Side-chain replacements in a nanobody against an antibiotic biosynthesis monooxygenase

The target, an antibiotic biosynthesis monooxygenase from Actinomycetota: MIMRIWSARTSGDPQAYEQEFGSHVLDALGGLDGCRGAYLLRRSDETGTEFVTLTLFDSLADVRRFAGPDVDAANVSPAARAVLDDVDERVRHYTVVSAPTPP

The starting nanobody, numbered sequentially along its chain: QVQLVESGGGLVQPGGSLRLSCAASGSISRISYRGWYRQAPGKQRELVAHISTNGYTNYADSVKGRFTISRDNAKNTVYLQMNSLKPEDTAVYYCNELSEAGYIGLFLGGPAEESWGQGTQVTVSS

Structure prediction before any mutation:
């Protein structure tokens, strides 16, 4: 299994970003072939809020089907850049070697 | 493929109002992120407003309090109500939609899948 990790920052209201993820994005990921689910992580400081998304895929081939041939390049839309002040231009992928037992 | 058609642009005097419409047809997603951008001559295209499927909105600072974005999901149409128009609002206004994959991509670092309308001219002049 592969964990896809991407980070971005916002100086705006983080609650809207969190609510969109929880309300629609998680459900849409359930329909994505080879996707097992995702976590949205948050850390805030005096300059804003950092978000990290951890998305679990069955394989790197499943990631490539979703993200395109250069899986490590972030293809950040103008819409994302409008709501996120700082985005990572690279995406990291890790092999999951150990994980907790699901509840 | 979604098709986007803007309407409602025109010539208006300073202090006037216009309402832009963006109708979507074709392959319409249940979950979308719709918006308005504008481009003045010699300038880069810039965000005006976005609206999510849930109705969450985001505005450029330059239009806050004067412009209102809204959506009618039954008609698959997004509106931009522009009040208290100024000469600096003169531009071509484009509507935009992220596909469902593009919407997910806001959170995962891609893909960027989006569609643009043809644009509608707004001119604010005496």
């Amino acid at each position: 299994m592969i964990m896809r990790i991407w980070s971005a920052r916002t100086s705006g209201d983080p609650q809207a970003y969190e609510q969109e993820f929880g309300s629609h994005v998680l459900d849409a990921l359930g329909g994505l072939d080879g996707c097992r689910g995702a976590y949205l992580l948050r850390r805030s400081d005096e300059t804003g809020t950092e978000f990290v998304t951890l998305t679990l895929f069955d394989s790197l081939a499943d990631v490539r089907r979703f993200a395109g041939p250069d899986v490590d390049a972030a293809n950040v839309s103008p819409a994302a850049r409008a709501v996120l002040d700082d985005v990572d231009e690279r995406v990291r992928h890790y092999t999951v070697v150990s994980a907790p037992t699901p509840p | 493929q979604v098709q986007l058609v803007e309407s409602g642009g025109g010539l208006v005097q300073p202090g006037g109002s216009l309402r832009l419409s963006c109708a979507a047809s074709g392959s319409i997603s249940r979950i979308s992120y719709r918006g308005w951008y504008r481009q003045a001559p010699g300038k880069q295209r810039e965000l005006v407003a976005h609206i999510s499927t849930n109705g969450y909105t985001n505005y450029a600072d330059s239009v806050k309090g004067r412009f209102t974005i809204s959506r009618d999901n039954a008609k698959n149409t997004v509106y931009l109500q522009m009040n208290s128009l100024k000469p600096e609002d003169t531009a071509v206004y484009y509507c935009n939609e992220l596909s469902e994959a593009g919407y997910i991509g806001l959170f995962l670092g891609g893909p960027a899948e989006e569609s643009w309308g043809q644009g509608t001219q707004v001119t604010v002049s005496s």

All structures and replacement effects were inferred from computer modelling rather than measured.

The first trial was L108F, in CDR3. Against the target, this variant was predicted to perform far worse than its parent, the starting design. L108 had rested against target T53, T55 and F66, with its backbone hydrogen-bonded to target R4. With phenylalanine, the binder could not be placed reliably, suggesting that the space suited leucine but not a larger, rigid ring.

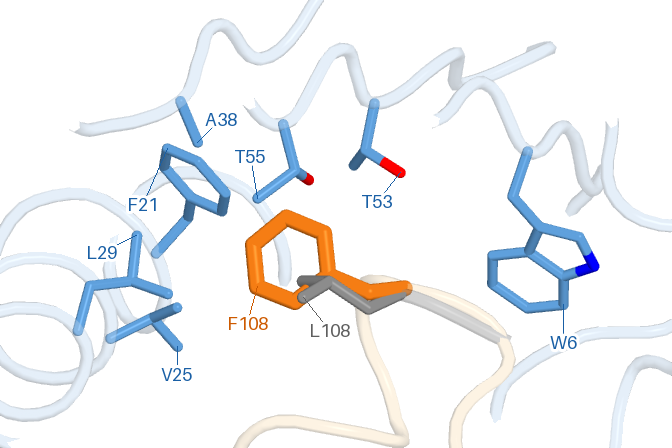
L108F near target F21, T53 and T55, with the old side chain gray, the new one orange and target residues blue. These views use one predicted model apiece and draw its polar contacts as dashes; a bond that most other predictions lack is treated as absent in the text.

In the S52E variant, altered in CDR2, predicted recognition of the target was poorer than in the parent. Serine had hydrogen-bonded to target E20. Glutamate instead put a negative charge beside that carboxylate, a likely source of repulsion, and binder H50 lost contact with target A79.

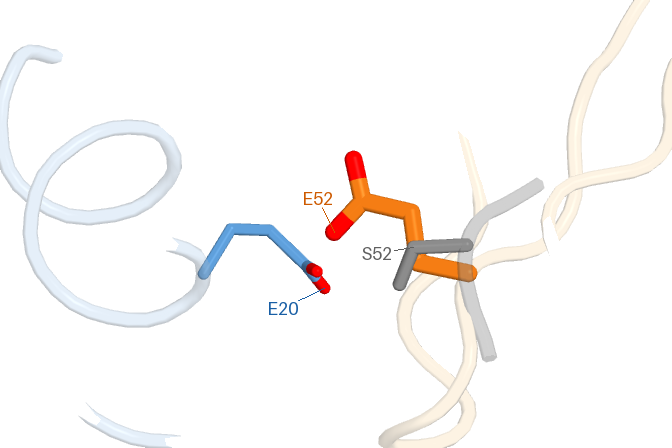
S52E beside target E20.

For Y103P, in CDR3, the predicted strength of binding shrank sharply. Tyrosine had hydrogen-bonded to target E20 and lain against H24. Proline offers neither a hydroxyl nor an aromatic face, and it constrains the backbone. The variant had no dependable binding geometry.

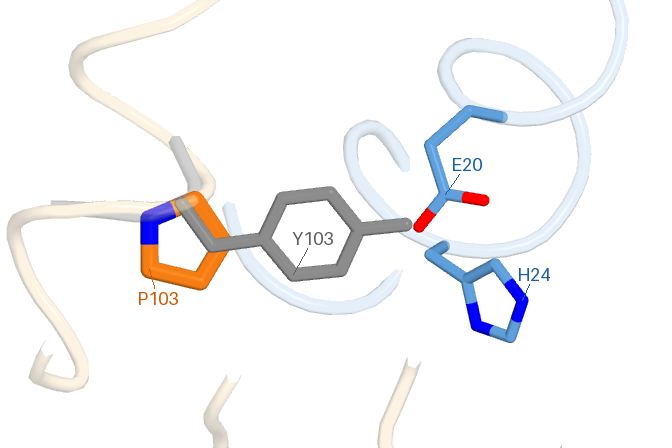
Y103P with target E20 and H24.

Against the target, the CDR2 variant N54G was predicted to perform on par with the parent, which was retained. Asparagine had hydrogen-bonded to target H24, whereas glycine only grazed it. Binder T53 and E100 also lost their contacts with target H24 and A28, respectively. Apparently these interactions contributed little overall.

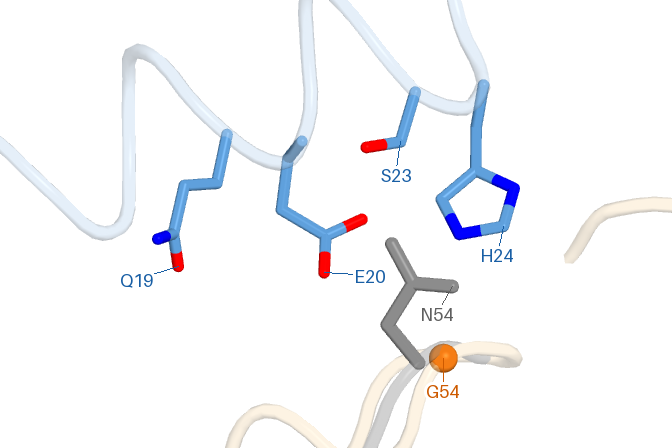
N54G near target E20, S23 and H24.

In Y33D, a CDR1 variant, predicted recognition was about equal to that of the parent, which again stayed. Aspartate gave up the tyrosine's contact with target A79 and brought a like charge near target E20. The contacts did not explain why this was tolerated when S52E was not.

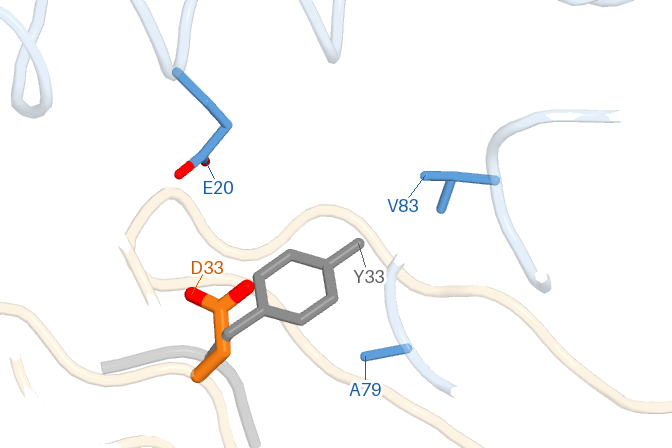
Y33D with target E20, A79 and V83.

For L106V, in CDR3, the predicted strength of binding grew greatly, and the variant became the parent. Leucine had touched target A79 and A80. Valine touched only A80 and kept the backbone hydrogen bond to target Y17. No added contact explained the gain, but the shorter, beta-branched side chain may have fitted more easily or steadied the loop.

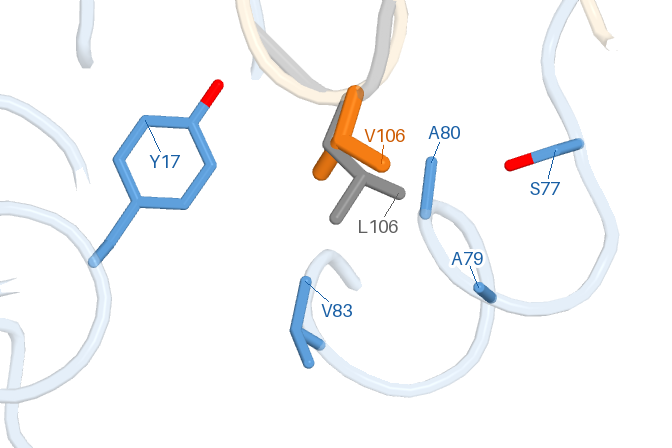
L106V among target Y17, A79 and A80.

Against the target, V106G was predicted to perform far worse than this new parent. Glycine removed the side chain that met target A80, and no trustworthy complex emerged. Smaller was therefore not simply better: the position seemed to need some hydrophobic bulk, or more backbone restraint than glycine provides.

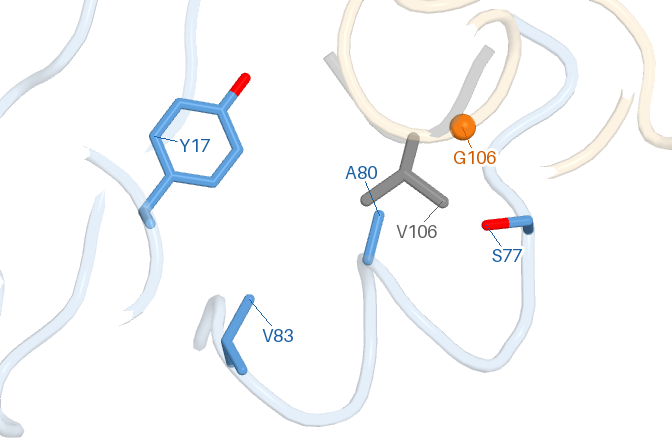
V106G with target Y17, S77 and A80.

In the Y103R variant, predicted recognition was much poorer than in the parent. Tyrosine had hydrogen-bonded to both the side chain and backbone of target E20 while lying against H24 and V25. Arginine can in principle pair with glutamate, yet the binder's placement became uncertain. As with proline, losing the hydroxyl-bearing ring was a plausible cause.

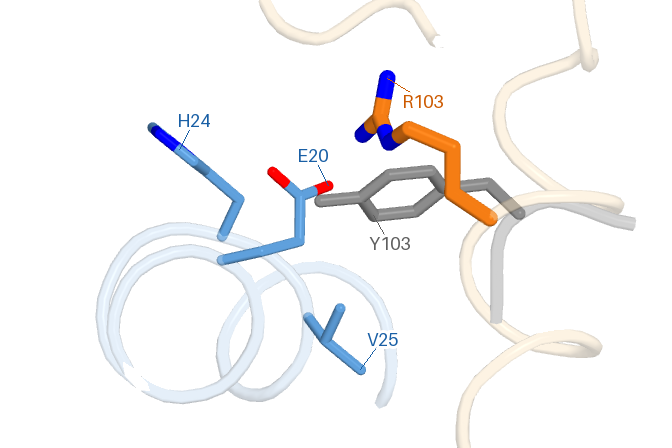
Y103R near target E20, H24 and V25.

For I31N, in CDR1, the predicted strength of binding grew, and this replacement was carried forward alongside L106V. Isoleucine had leaned on target H24, while asparagine only brushed H24 and A28. The backbone of binder T53 gained a hydrogen bond to target E20, and binder A112 gained contact with target N75. Meanwhile, binder N54 lost a hydrogen bond to E20 and binder S52 fitted less closely against it. The benefit may have come from this resettling of the loops.

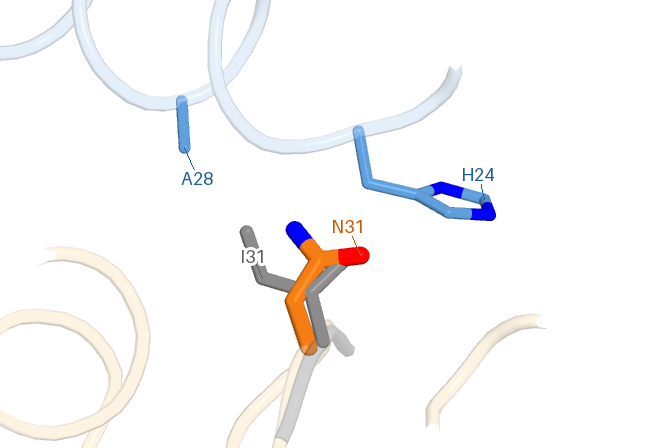
I31N beside target H24 and A28.

Against the target, the CDR3 variant G109S was predicted to perform far worse than the parent. The glycine backbone had hydrogen-bonded to target R4 and to the backbone of N75. With serine, the complex could not be modelled convincingly. Such a close approach may leave no room for a side chain, or require backbone angles that favor glycine.

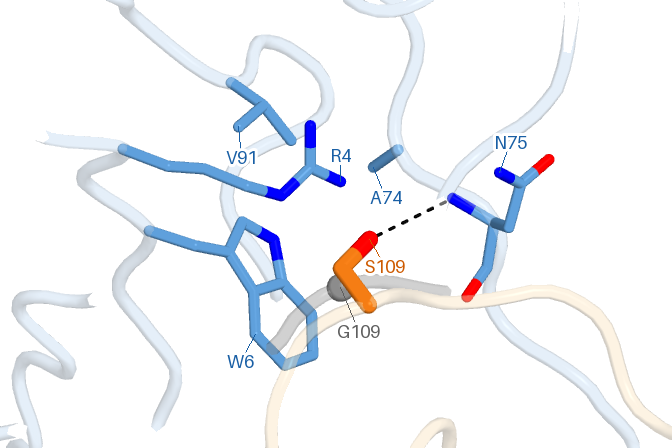
G109S near target R4, W6 and N75.

In A112G, also in CDR3, predicted recognition was poorer than in the parent. Alanine had nestled against target N75 and S77, but glycine made no lasting contact. Binder L108, G110 and P111 found new partners, while the hydrogen bonds from binder G109 to target N75 and binder Y37 to target A79 disappeared. The methyl group probably helped hold the loop in position.

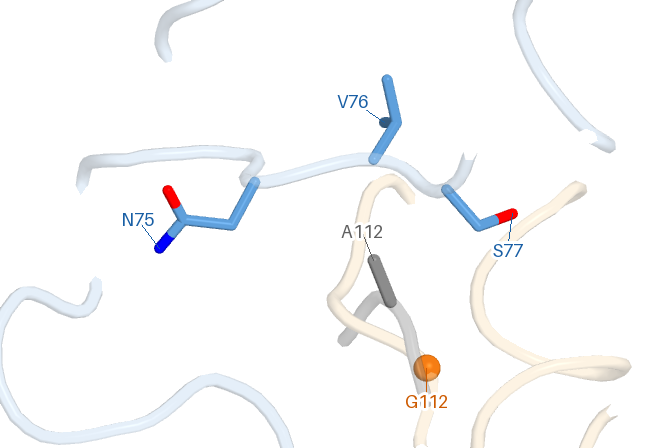
A112G with target N75, V76 and S77.

For Y56R, in CDR2, the predicted strength of binding fell steeply. Tyrosine had covered target A16 and Q19 and hydrogen-bonded to Q19. Arginine hardly reached either, and the backbone of binder N54 lost its hydrogen bond to target E20. A flat ring seemed to suit this helix surface better than a flexible, charged chain.

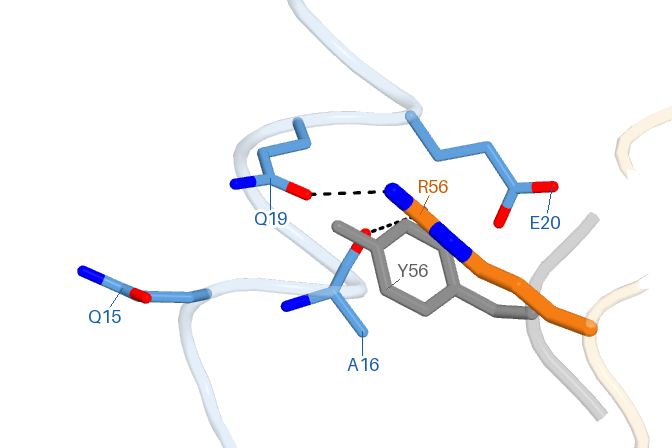
Y56R near target A16, Q19 and E20.

Against the target, the CDR3 variant E114I was predicted to perform far worse than the parent. Glutamate had only skimmed target P78, and isoleucine made no persistent contact, so direct interactions did not explain the loss. Elsewhere, binder Y33 shifted from target A79 to V83, and hydrogen bonds from binder Y37 to target A79 and binder T53 to target E20 vanished. Despite some new contacts, the binder may have settled less favorably.

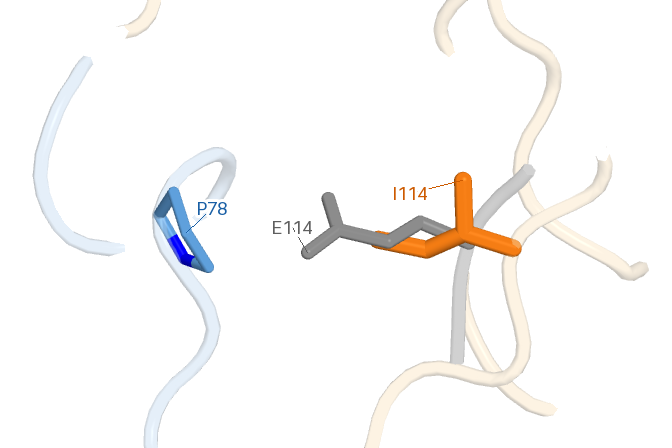
E114I beside target P78.

Y103R was then tried on the parent carrying I31N, and predicted recognition was again much poorer. Tyrosine had still engaged target E20, H24 and V25, whereas arginine left the binding arrangement unresolved. The preference for tyrosine thus held in both backgrounds.

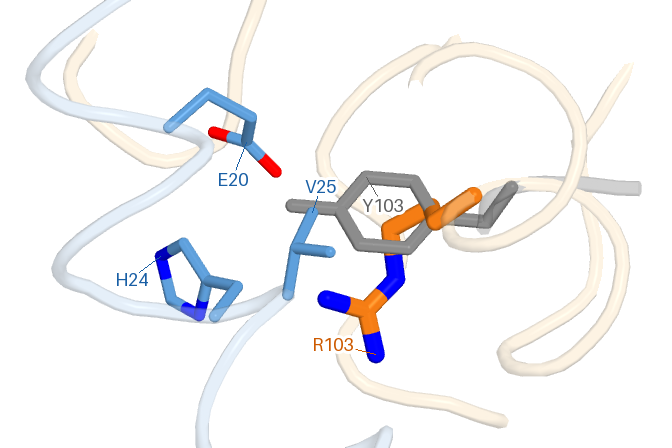
Y103R in the I31N background, with target E20, H24 and V25.

For F107I, in CDR3, the predicted strength of binding shrank drastically. Phenylalanine had sat among target Y17, E20, F21 and V25, with its backbone hydrogen-bonded to target T53. Isoleucine gave no credible complex, perhaps because a smaller, branched side chain could not fill this partly aromatic pocket.

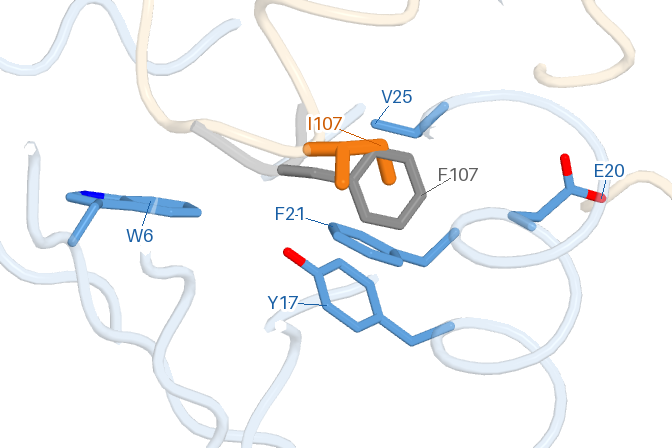
F107I among target W6, Y17, F21 and V25.

Against the target, F107L was likewise predicted to perform far worse than the parent. Leucine branches at the same carbon as phenylalanine, yet it also left the binder without a reliable placement. Hydrophobicity alone appeared insufficient, pointing to the ring's size and flat shape.

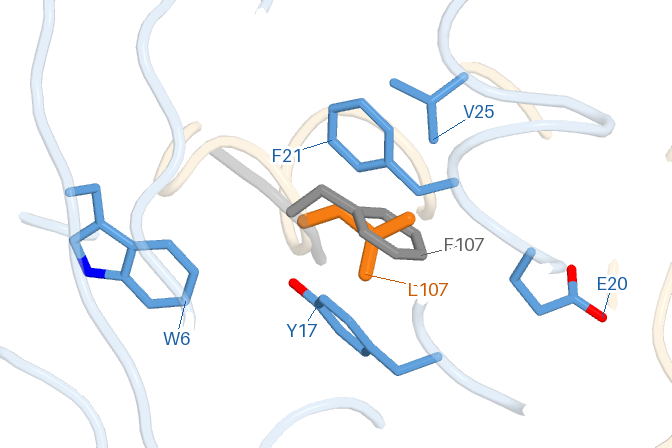
F107L among target W6, Y17, F21 and V25.

The best design carried L106V and I31N, had a confidently modelled interface, and was predicted to bind far better than the start: QVQLVESGGGLVQPGGSLRLSCAASGSISRNSYRGWYRQAPGKQRELVAHISTNGYTNYADSVKGRFTISRDNAKNTVYLQMNSLKPEDTAVYYCNELSEAGYIGVFLGGPAEESWGQGTQVTVSS

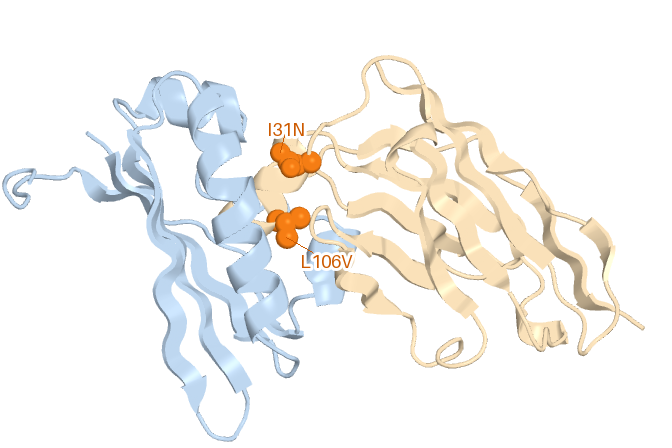
The final complex, with the target pale blue, the binder pale orange and the side chains that differ from the start as orange spheres.

The predictions favor a closely fitted CDR3 as the core of a binder to this target. On the binder, that means tyrosine at 103 for target E20 and H24, compact valine at 106 for target A80, phenylalanine at 107 beside target Y17 and F21, and leucine at 108 against target T53, T55 and F66. Glycine is preferred at 109, where the backbone meets target R4 and N75, and alanine at 112. In CDR2, the predictions favor a small hydrogen-bond donor at 52 for target E20 and tyrosine at 56 for target A16 and Q19.

At the edges, asparagine is favored over isoleucine at binder position 31 and glutamate over isoleucine at 114, while 33 and 54 each tolerated a replacement. The predictions argue against a negative charge at 52, arginine in place of the tyrosines at 56 and 103, glycine at 106 or 112, and even conservative-looking changes of shape at 107 through 109.